Side-chain requirements of an antibody Fv directed at SpoIIID

The helical face of SpoIIID, a sporulation transcriptional regulator from Bacillota, poses a mixed chemical problem. Small residues leave stretches of backbone exposed, while hydrophobic side chains lie close to both acidic and basic ones, so a binder must cover nonpolar surface without leaving polar groups buried and unpaired. All structures and binding outcomes described here are computed predictions, not measurements.

The target sequence is: MNDHIYQRVIDIARYIASTKATVRAAAEKFGVSKSTVHKDVTERLGAVHAGLYAEVQEVLQYNKEVRHLRGGDATRRKYKG

The starting antibody Fv is: VH: QVQLQESGPGLVKPSETLSLTCTVSGFSISSKAWHWVRQAPGKGLEWLGVITPSGVRNYNTPFTSRLTISVDTSKNQFSLKLSSVTAADTAVYYCARQISIALDHWGQGTLVTVSS VL: EIVLTQSPDFQSVTPKEKVTITCRASQSVGNVLHWYQQKPDQSPKLLIKHASTLQSGIPSRFSGSGSGTDFTLTINSLEAEDAATYYCQQSGGSPYTFGQGTKLEIK

Folding the sequences together gives this model.
Amino acid sequence: MNDHIYQRVIDIARYIASTKATVRAAAEKFGVSKSTVHKDVTERLGAVHAGLYAEVQEVLQYNKEVRHLRGGDATRRKYKG
Amino acid sequence: QVQLQESGPGLVKPSETLSLTCTVSGFSISSKAWHWVRQAPGKGLEWLGVITPSGVRNYNTPFTSRLTISVDTSKNQFSLKLSSVTAADTAVYYCARQISIALDHWGQGTLVTVSS
Amino acid sequence: EIVLTQSPDFQSVTPKEKVTITCRASQSVGNVLHWYQQKPDQSPKLLIKHASTLQSGIPSRFSGSGSGTDFTLTINSLEAEDAATYYCQQSGGSPYTFGQGTKLEIK
């Protein structure tokens, strides 16, 4: 992994871990695609920083659970009543 | 209340393998990342490595060829094996839990002496 | 590897006075810098996480500040029980690293 990609992976991971940002929000913040963010934090991060990888995976799982329970799907069904 | 307790032989011969277990009570080991840290007598703290809930591992650079960290979820334990030990590996060994990427709970530590 | 350099290495301090300990990182760790207290024959105890967040159960006389490469731990009114060695630790990068420690003595 070259230094530029390494630093991007760490910077994105620190941002997600500290702010609980979604993949989409991180993609906008860092000017990269959502697929690049996802690859950075699922495929690249663990090899270079397992502790931060664990924290980011918790955030991603939390964001997925919140979206299912009270986010877009639940809000769309209940909204507009 | 979460508690961590290190256990294992306090004396290990040079060239042999140091083996320690951290037993976790009051908390499931499978939900967080777990660390080993050591401290040589009269010296500072040295991070050894981490294992994640999914089994992803990182080791401090000097230890990459000698260190193995493993987890046994059925016993709620994680372990350290450090091969080919020398007197420089004499230290108090601590296990610790990661919360918010900080080490929020530590075991009491166990002294391991490497000596003939 | 990110080297953390603490200052001072040792300080003898009068009770009730303010103590400042610094930690400088060789490269940016963002705010992912933590402070631990270690008393003789005890395991380290987390005081401050993420540069400035006080850990639950830690007295409010402890505070932390800084970001990037320069960090400070402050003890606002030193008490006798605060005699200990203090370590900063970064987990902004891997491997995790500790500062060399600052020993505080009372008197």

Binder residues carry the prefix H: or L: for the heavy or light chain, and target residues carry none. Numbering is sequential along each chain.

In the starting model, H:Lys32 forms a salt bridge with Glu58, and CDR-H2 lies across Gly46, His49, Ala50, Tyr53 and Ala54. CDR-H3 meets Gly51, Leu52 and Glu55, while CDR-L3 contacts Arg14 and the loop residue His49. Each variant is made from the best design so far and compared with it.

Predicted binding deteriorates sharply after H:Ile101Asp in CDR-H3. The isoleucine rests against Gly51, Leu52 and Glu55, and its backbone hydrogen-bonds to Glu55. With aspartate, the binder cannot be placed reliably. A likely cause is the exchange of nonpolar contact for a negative charge beside Glu55. The starting design is retained.

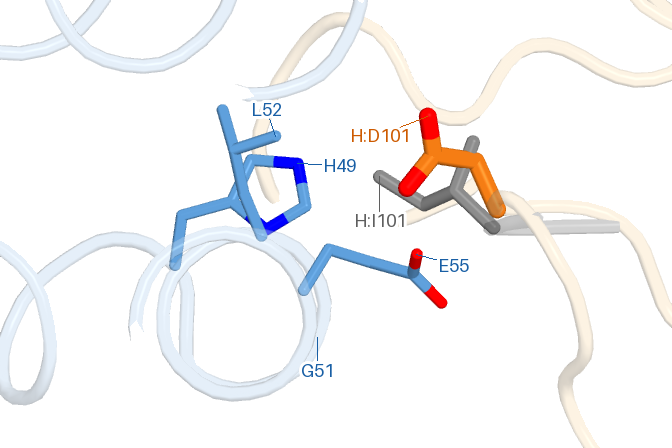
H:Ile101Asp is laid onto the earlier pose near His49, Gly51, Leu52 and Glu55, with the old side chain gray, the new one orange and target residues blue. Only one of the repeated predictions is pictured each time, with dashes for its possible hydrogen bonds; the text counts only contacts that most of the models share.

Variant L:Gly93Tyr, in CDR-L3, shows a gain in modelled affinity. Glycine only grazes Arg14 and His49, whereas tyrosine lies against Tyr6, Gln7, Ile10 and Arg14 and hydrogen-bonds to Gln7. The ring probably helps by covering helical surface that glycine cannot reach. The substitution is carried forward.

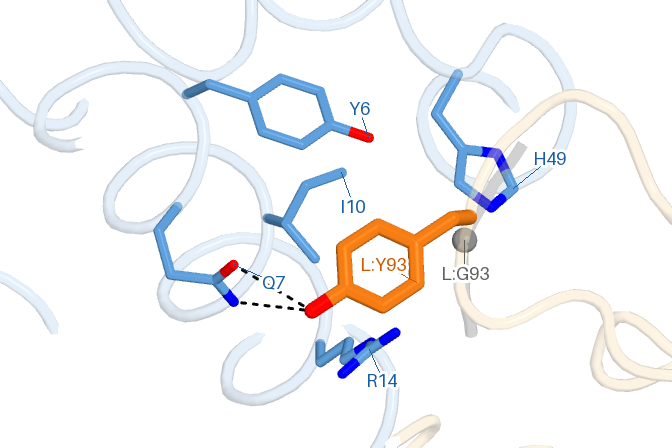
L:Gly93Tyr is shown with Tyr6, Gln7, Ile10, Arg14 and His49.

The binding prediction for H:Ser100Met/L:Val32Leu/L:Tyr96Phe is a gain. Each position keeps its partner: the H:100 backbone bonds to Glu55, L:32 in CDR-L1 contacts Arg14, and L:96 in CDR-L3 contacts His49. These contacts do not explain the gain, and no single substitution can be credited. All three are kept.

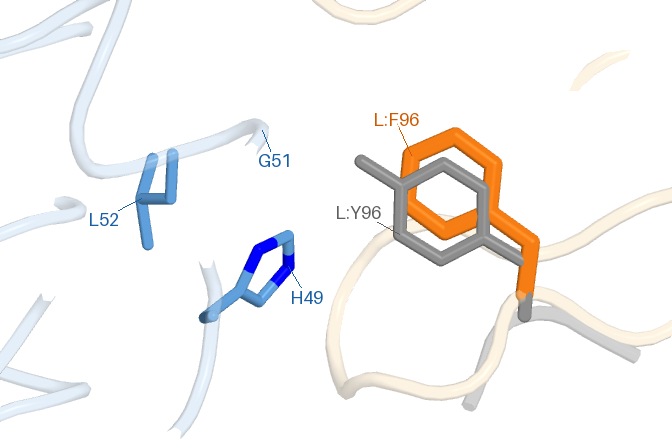
L:Tyr96Phe is shown with His49, Gly51 and Leu52.

No effect on affinity is expected from the reversion H:Met100Ser. Either residue bonds to Glu55 through its backbone, which suggests that methionine contributes little to the preceding gain. Elsewhere, L:Tyr93 recovers a contact with Arg14 that has lapsed in the triple variant. The best design so far keeps methionine.

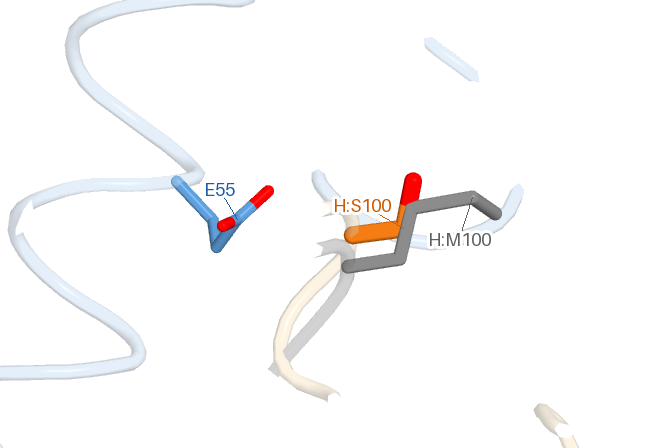
H:Met100Ser is shown with Glu55.

With L:Ser94Tyr in place, the binder is predicted to fall far below the best design so far. This CDR-L3 serine sits against His49, and the tyrosine variant yields no dependable bound arrangement. There may be too little room for a rigid aromatic ring beside the target loop. Serine stays.

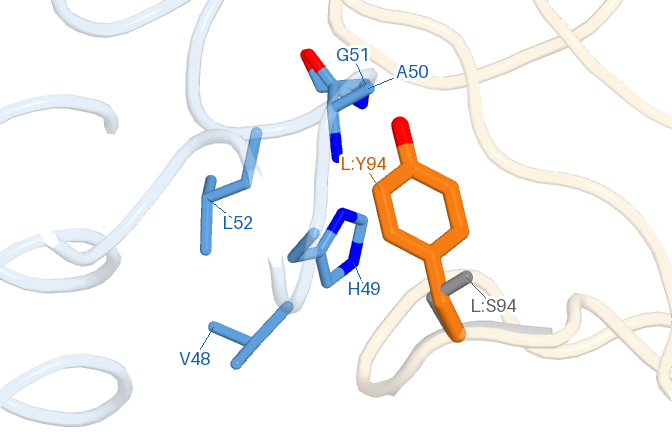
L:Ser94Tyr is laid onto the earlier pose beside the target segment from Val48 to Leu52.

L:Leu32Tyr appears to improve predicted binding. Leucine simply leans on Arg14, while tyrosine keeps that contact and adds a hydrogen bond to the Arg14 backbone. L:Tyr93 also regains its contact with this arginine. Giving Arg14 a polar partner plausibly accounts for the benefit, and the tyrosine is adopted.

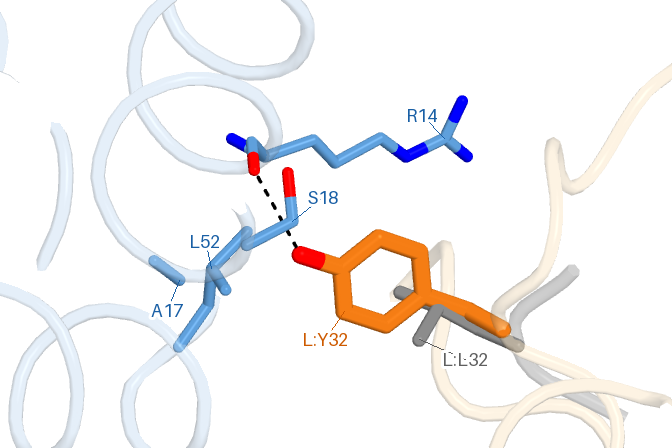
L:Leu32Tyr is shown with Arg14, Ala17, Ser18 and Leu52.

Computed binding deteriorates greatly after H:Met100Ala/H:Ile101His/L:Ser56Tyr. The binder takes a different pose, and both CDR-H3 positions lose their backbone bonds to Glu55. Histidine meets Ala50, where isoleucine covers Leu52 and Glu55, and L:56 in CDR-L2 has no lasting contact in either form. A poor fit of the imidazole is plausible, although the substitutions are not separated here. None is kept.

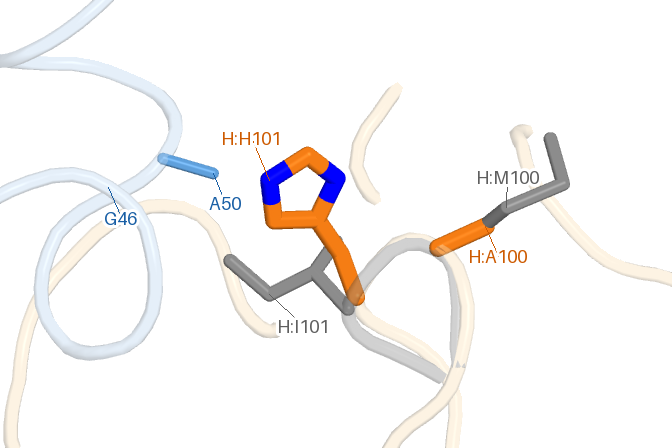
H:Met100Ala/H:Ile101His is shown with Gly46 and Ala50, the old binder laid onto the new pose.

Variant L:Gln55Tyr shows no change in predicted affinity. Neither residue at this CDR-L2 position engages the target consistently, so the ring presumably has nothing to cover. Glutamine is retained.

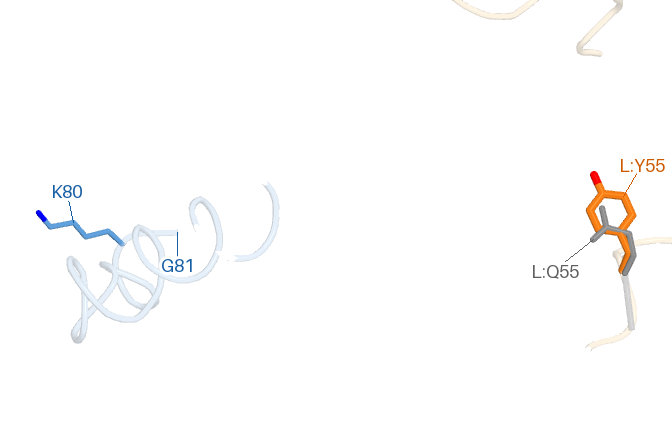
L:Gln55Tyr is shown with Lys80 and Gly81.

The binding prediction for H:Ile99Arg is no change. Arginine could in principle pair with Glu55, but like isoleucine at this CDR-H3 position it only brushes the glutamate and forms no salt bridge. Isoleucine stays.

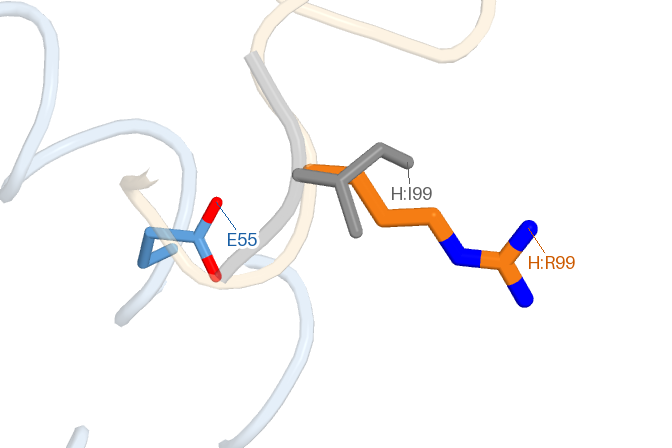
H:Ile99Arg is shown with Glu55.

The expected effect of H:Ser54Gly/H:Val56Ile/H:Ile101Asp on affinity is detrimental. In CDR-H2, glycine gives up a marginal contact with Tyr53, and isoleucine covers Gly46, Ala50 and Tyr53 as valine does. H:Asp101 keeps the backbone bond to Glu55 and gains a salt bridge with Arg14, but it leaves Leu52 and brings like charge close to Glu55. New contacts from H:Lys32 to Glu58 and L:Ser91 to Arg14 come with the loss of those from H:Thr52 to Ala54, H:Asn58 to His49 and L:Tyr32 to the Arg14 backbone. Its earlier result alone makes aspartate the likeliest cause, and the variant is set aside.

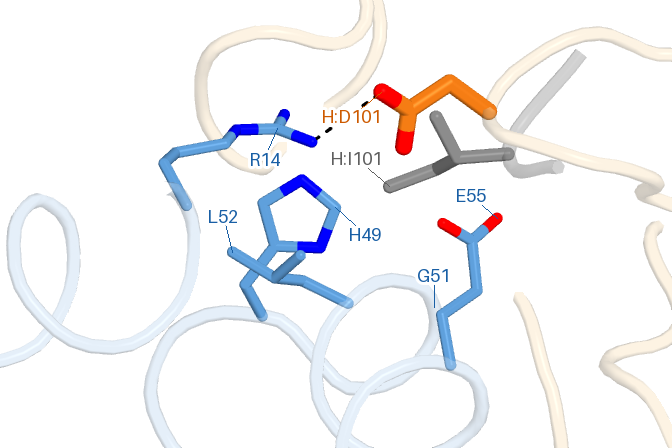
H:Ile101Asp is shown with Arg14, His49, Gly51, Leu52 and Glu55.

With H:Arg57Thr/H:Met100Arg/L:Phe96Tyr in place, the binder is predicted to match the best design so far. H:57 in CDR-H2 remains at the fringe of Ala50, the H:100 backbone still bonds to Glu55, and either ring at L:96 meets His49. H:Val56 loses contact with Ala50. The hydroxyl at L:96 seems to matter little, though opposing effects could cancel. The set is not adopted.

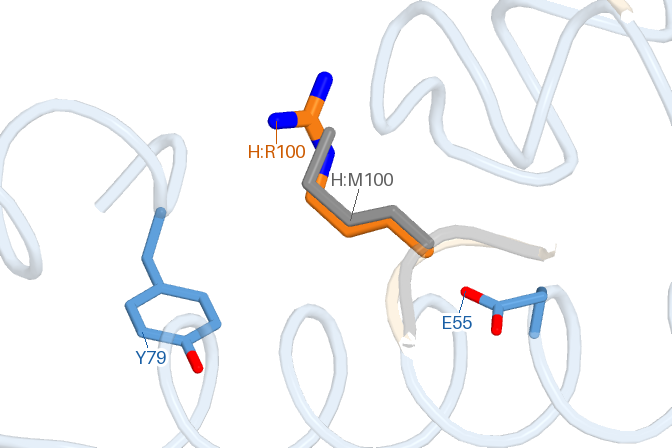
H:Met100Arg is shown with Glu55 and Tyr79.

H:Met100Asn appears to have no effect on modelled binding. The bond to Glu55 persists, as expected for an interaction made by the main chain. Methionine remains.

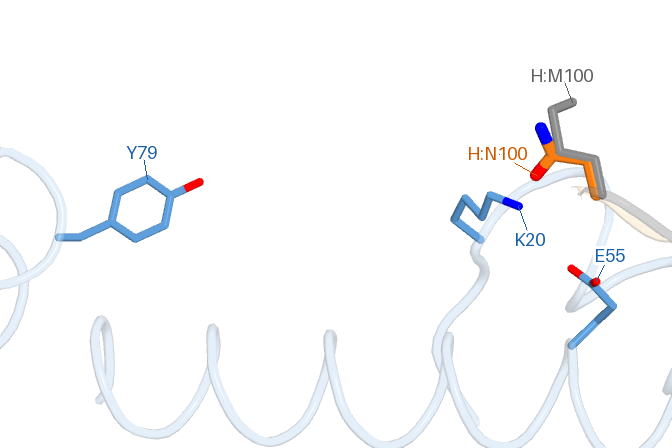
H:Met100Asn is shown with Lys20, Glu55 and Tyr79.

Predicted binding remains comparable after H:Arg57Asn. Arginine skims Ala50, and asparagine skims both Gly46 and Ala50. H:Asn58 gains a hydrogen bond to the Ala47 backbone and H:Lys32 settles against Glu58, while H:Thr52 leaves Ala50 and Ala54. These shifts may offset one another, and arginine is kept.

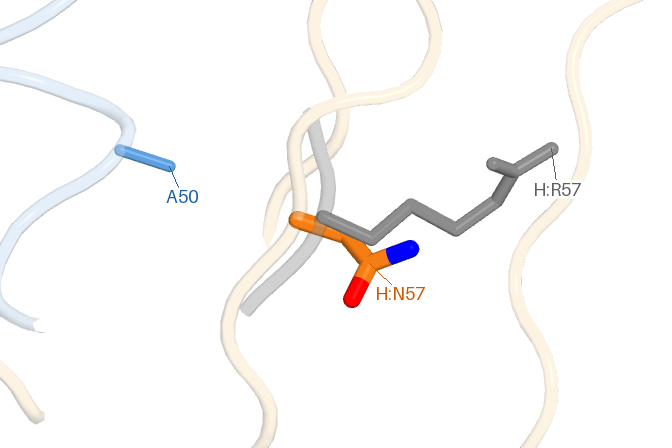
H:Arg57Asn is shown with Ala50.

Variant H:Val56Glu shows no change in computed affinity. Glutamate covers Gly46, Ala50 and Tyr53 as valine does, perhaps using its methylene groups while the carboxylate stays in water. H:Asn58 moves a hydrogen bond from the backbone of Gly46 to that of Ala47. Valine stays.

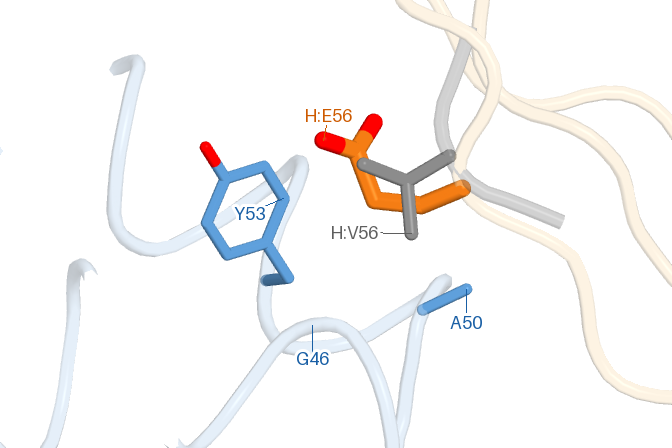
H:Val56Glu is shown with Gly46, Ala50 and Tyr53.

The binding prediction for H:Ile101Thr/L:Gly30Ser/L:Ser94Glu is no change. Threonine, uncharged and branched like isoleucine, keeps the Leu52 contact and the backbone bond to Glu55 but no longer rests against that glutamate. L:30 in CDR-L1 stays marginal to Arg14. Where serine only abuts His49, L:Glu94 also hydrogen-bonds to it, contacts Ala50 and bonds to the backbone of Ala50 and Gly51. H:Met100 reaches Ala17, but H:Asn58 loses its His49 contact and its bonds to Gly46 and Ala50. Gains and losses may balance, and the set is not carried forward.

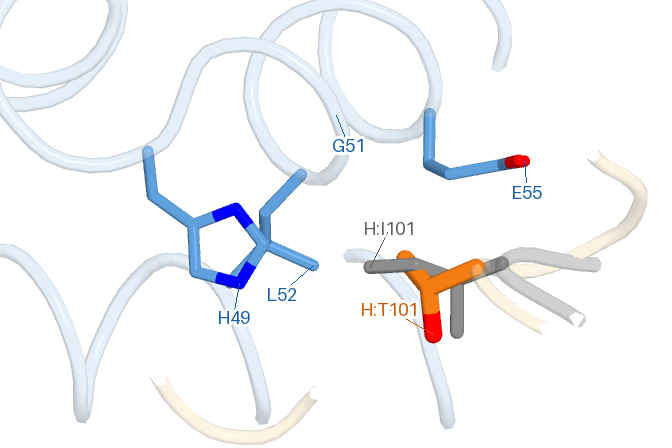
H:Ile101Thr is shown with His49, Gly51, Leu52 and Glu55.

No effect on affinity is expected from L:Tyr32Asp. A salt bridge with Arg14 replaces the ring contact and the bond to its backbone. The L:Val29 backbone also bonds to Arg14, while L:Tyr93 loses touch with it. Charge pairing thus seems an equivalent way to hold this arginine. Tyrosine is retained.

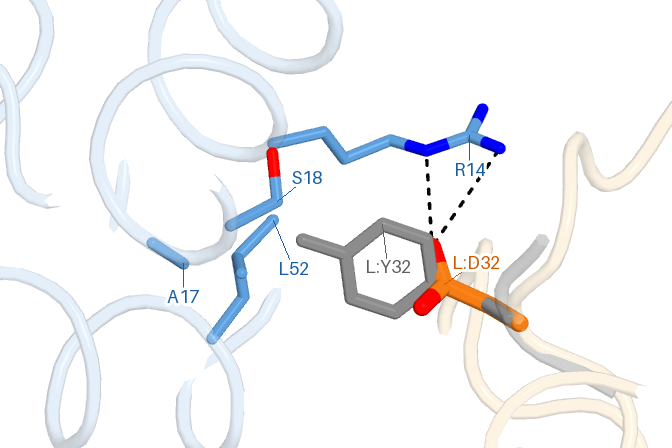
L:Tyr32Asp is shown with Arg14, Ala17, Ser18 and Leu52.

With H:Ile99Val in place, predicted binding matches that of the best design so far. Both residues make only glancing contact with Glu55, so the extra carbon of isoleucine probably buries little target surface. The design is left unchanged.

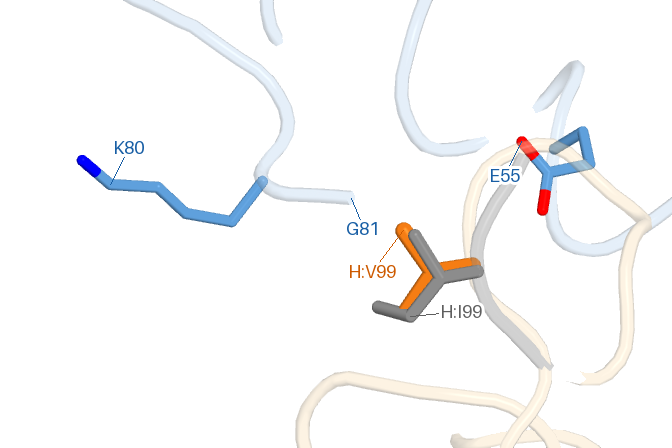
H:Ile99Val is shown with Glu55, Lys80 and Gly81.

L:Ser56Tyr alone appears to have no effect on predicted binding, and serine is kept. Neither side chain makes a persistent target contact. This points to the CDR-H3 substitutions as the source of the large loss with H:Met100Ala/H:Ile101His/L:Ser56Tyr, most plausibly the histidine, given the tolerance of H:100.

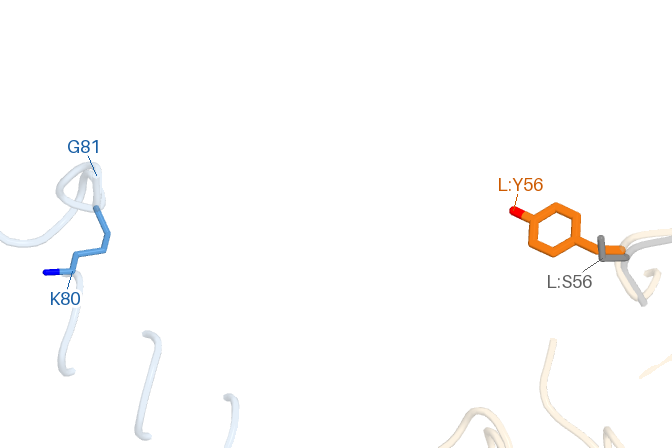
L:Ser56Tyr is shown with Lys80 and Gly81.

The best design overall carries H:Ser100Met/L:Val32Tyr/L:Gly93Tyr/L:Tyr96Phe. It is predicted to bind far better than the starting Fv, and its interface is modelled with confidence.

Its sequence is: VH: QVQLQESGPGLVKPSETLSLTCTVSGFSISSKAWHWVRQAPGKGLEWLGVITPSGVRNYNTPFTSRLTISVDTSKNQFSLKLSSVTAADTAVYYCARQIMIALDHWGQGTLVTVSS VL: EIVLTQSPDFQSVTPKEKVTITCRASQSVGNYLHWYQQKPDQSPKLLIKHASTLQSGIPSRFSGSGSGTDFTLTINSLEAEDAATYYCQQSGYSPFTFGQGTKLEIK

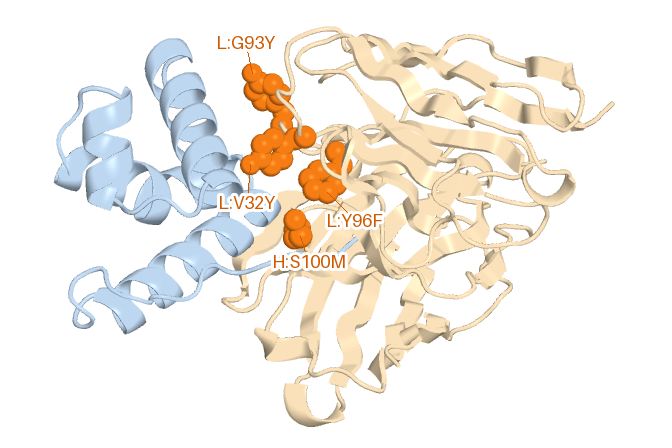
The whole final complex is shown with the target pale blue, the binder pale orange and the side chains that differ from the start as orange spheres.

The predictions favor a binder that engages the helix bearing Arg14 as well as the segment from Gly46 to Glu58. The clearest gains come from tyrosine at L:93, covering Tyr6, Gln7, Ile10 and Arg14, and from a polar partner for Arg14 at L:32, where tyrosine and aspartate fare alike. H:101 suits an uncharged, branched side chain against Leu52, and L:96 meets His49 with either phenylalanine or tyrosine. L:94 suits serine, with flexible glutamate tolerated in one combination. The modelled interface also rests on H:Lys32, H:Thr52, H:Asn58, H:Gln98 and the backbone of L:Ser91 and L:Gly92, whose preferences are untested.

The substitutions examined at H:57, H:99, H:100, L:55 and L:56 make little predicted difference on their own, and H:56 accepts valine or glutamate. The predictions disfavor a bulky ring at L:94 and aspartate, or probably histidine, at H:101 beside Leu52 and Glu55.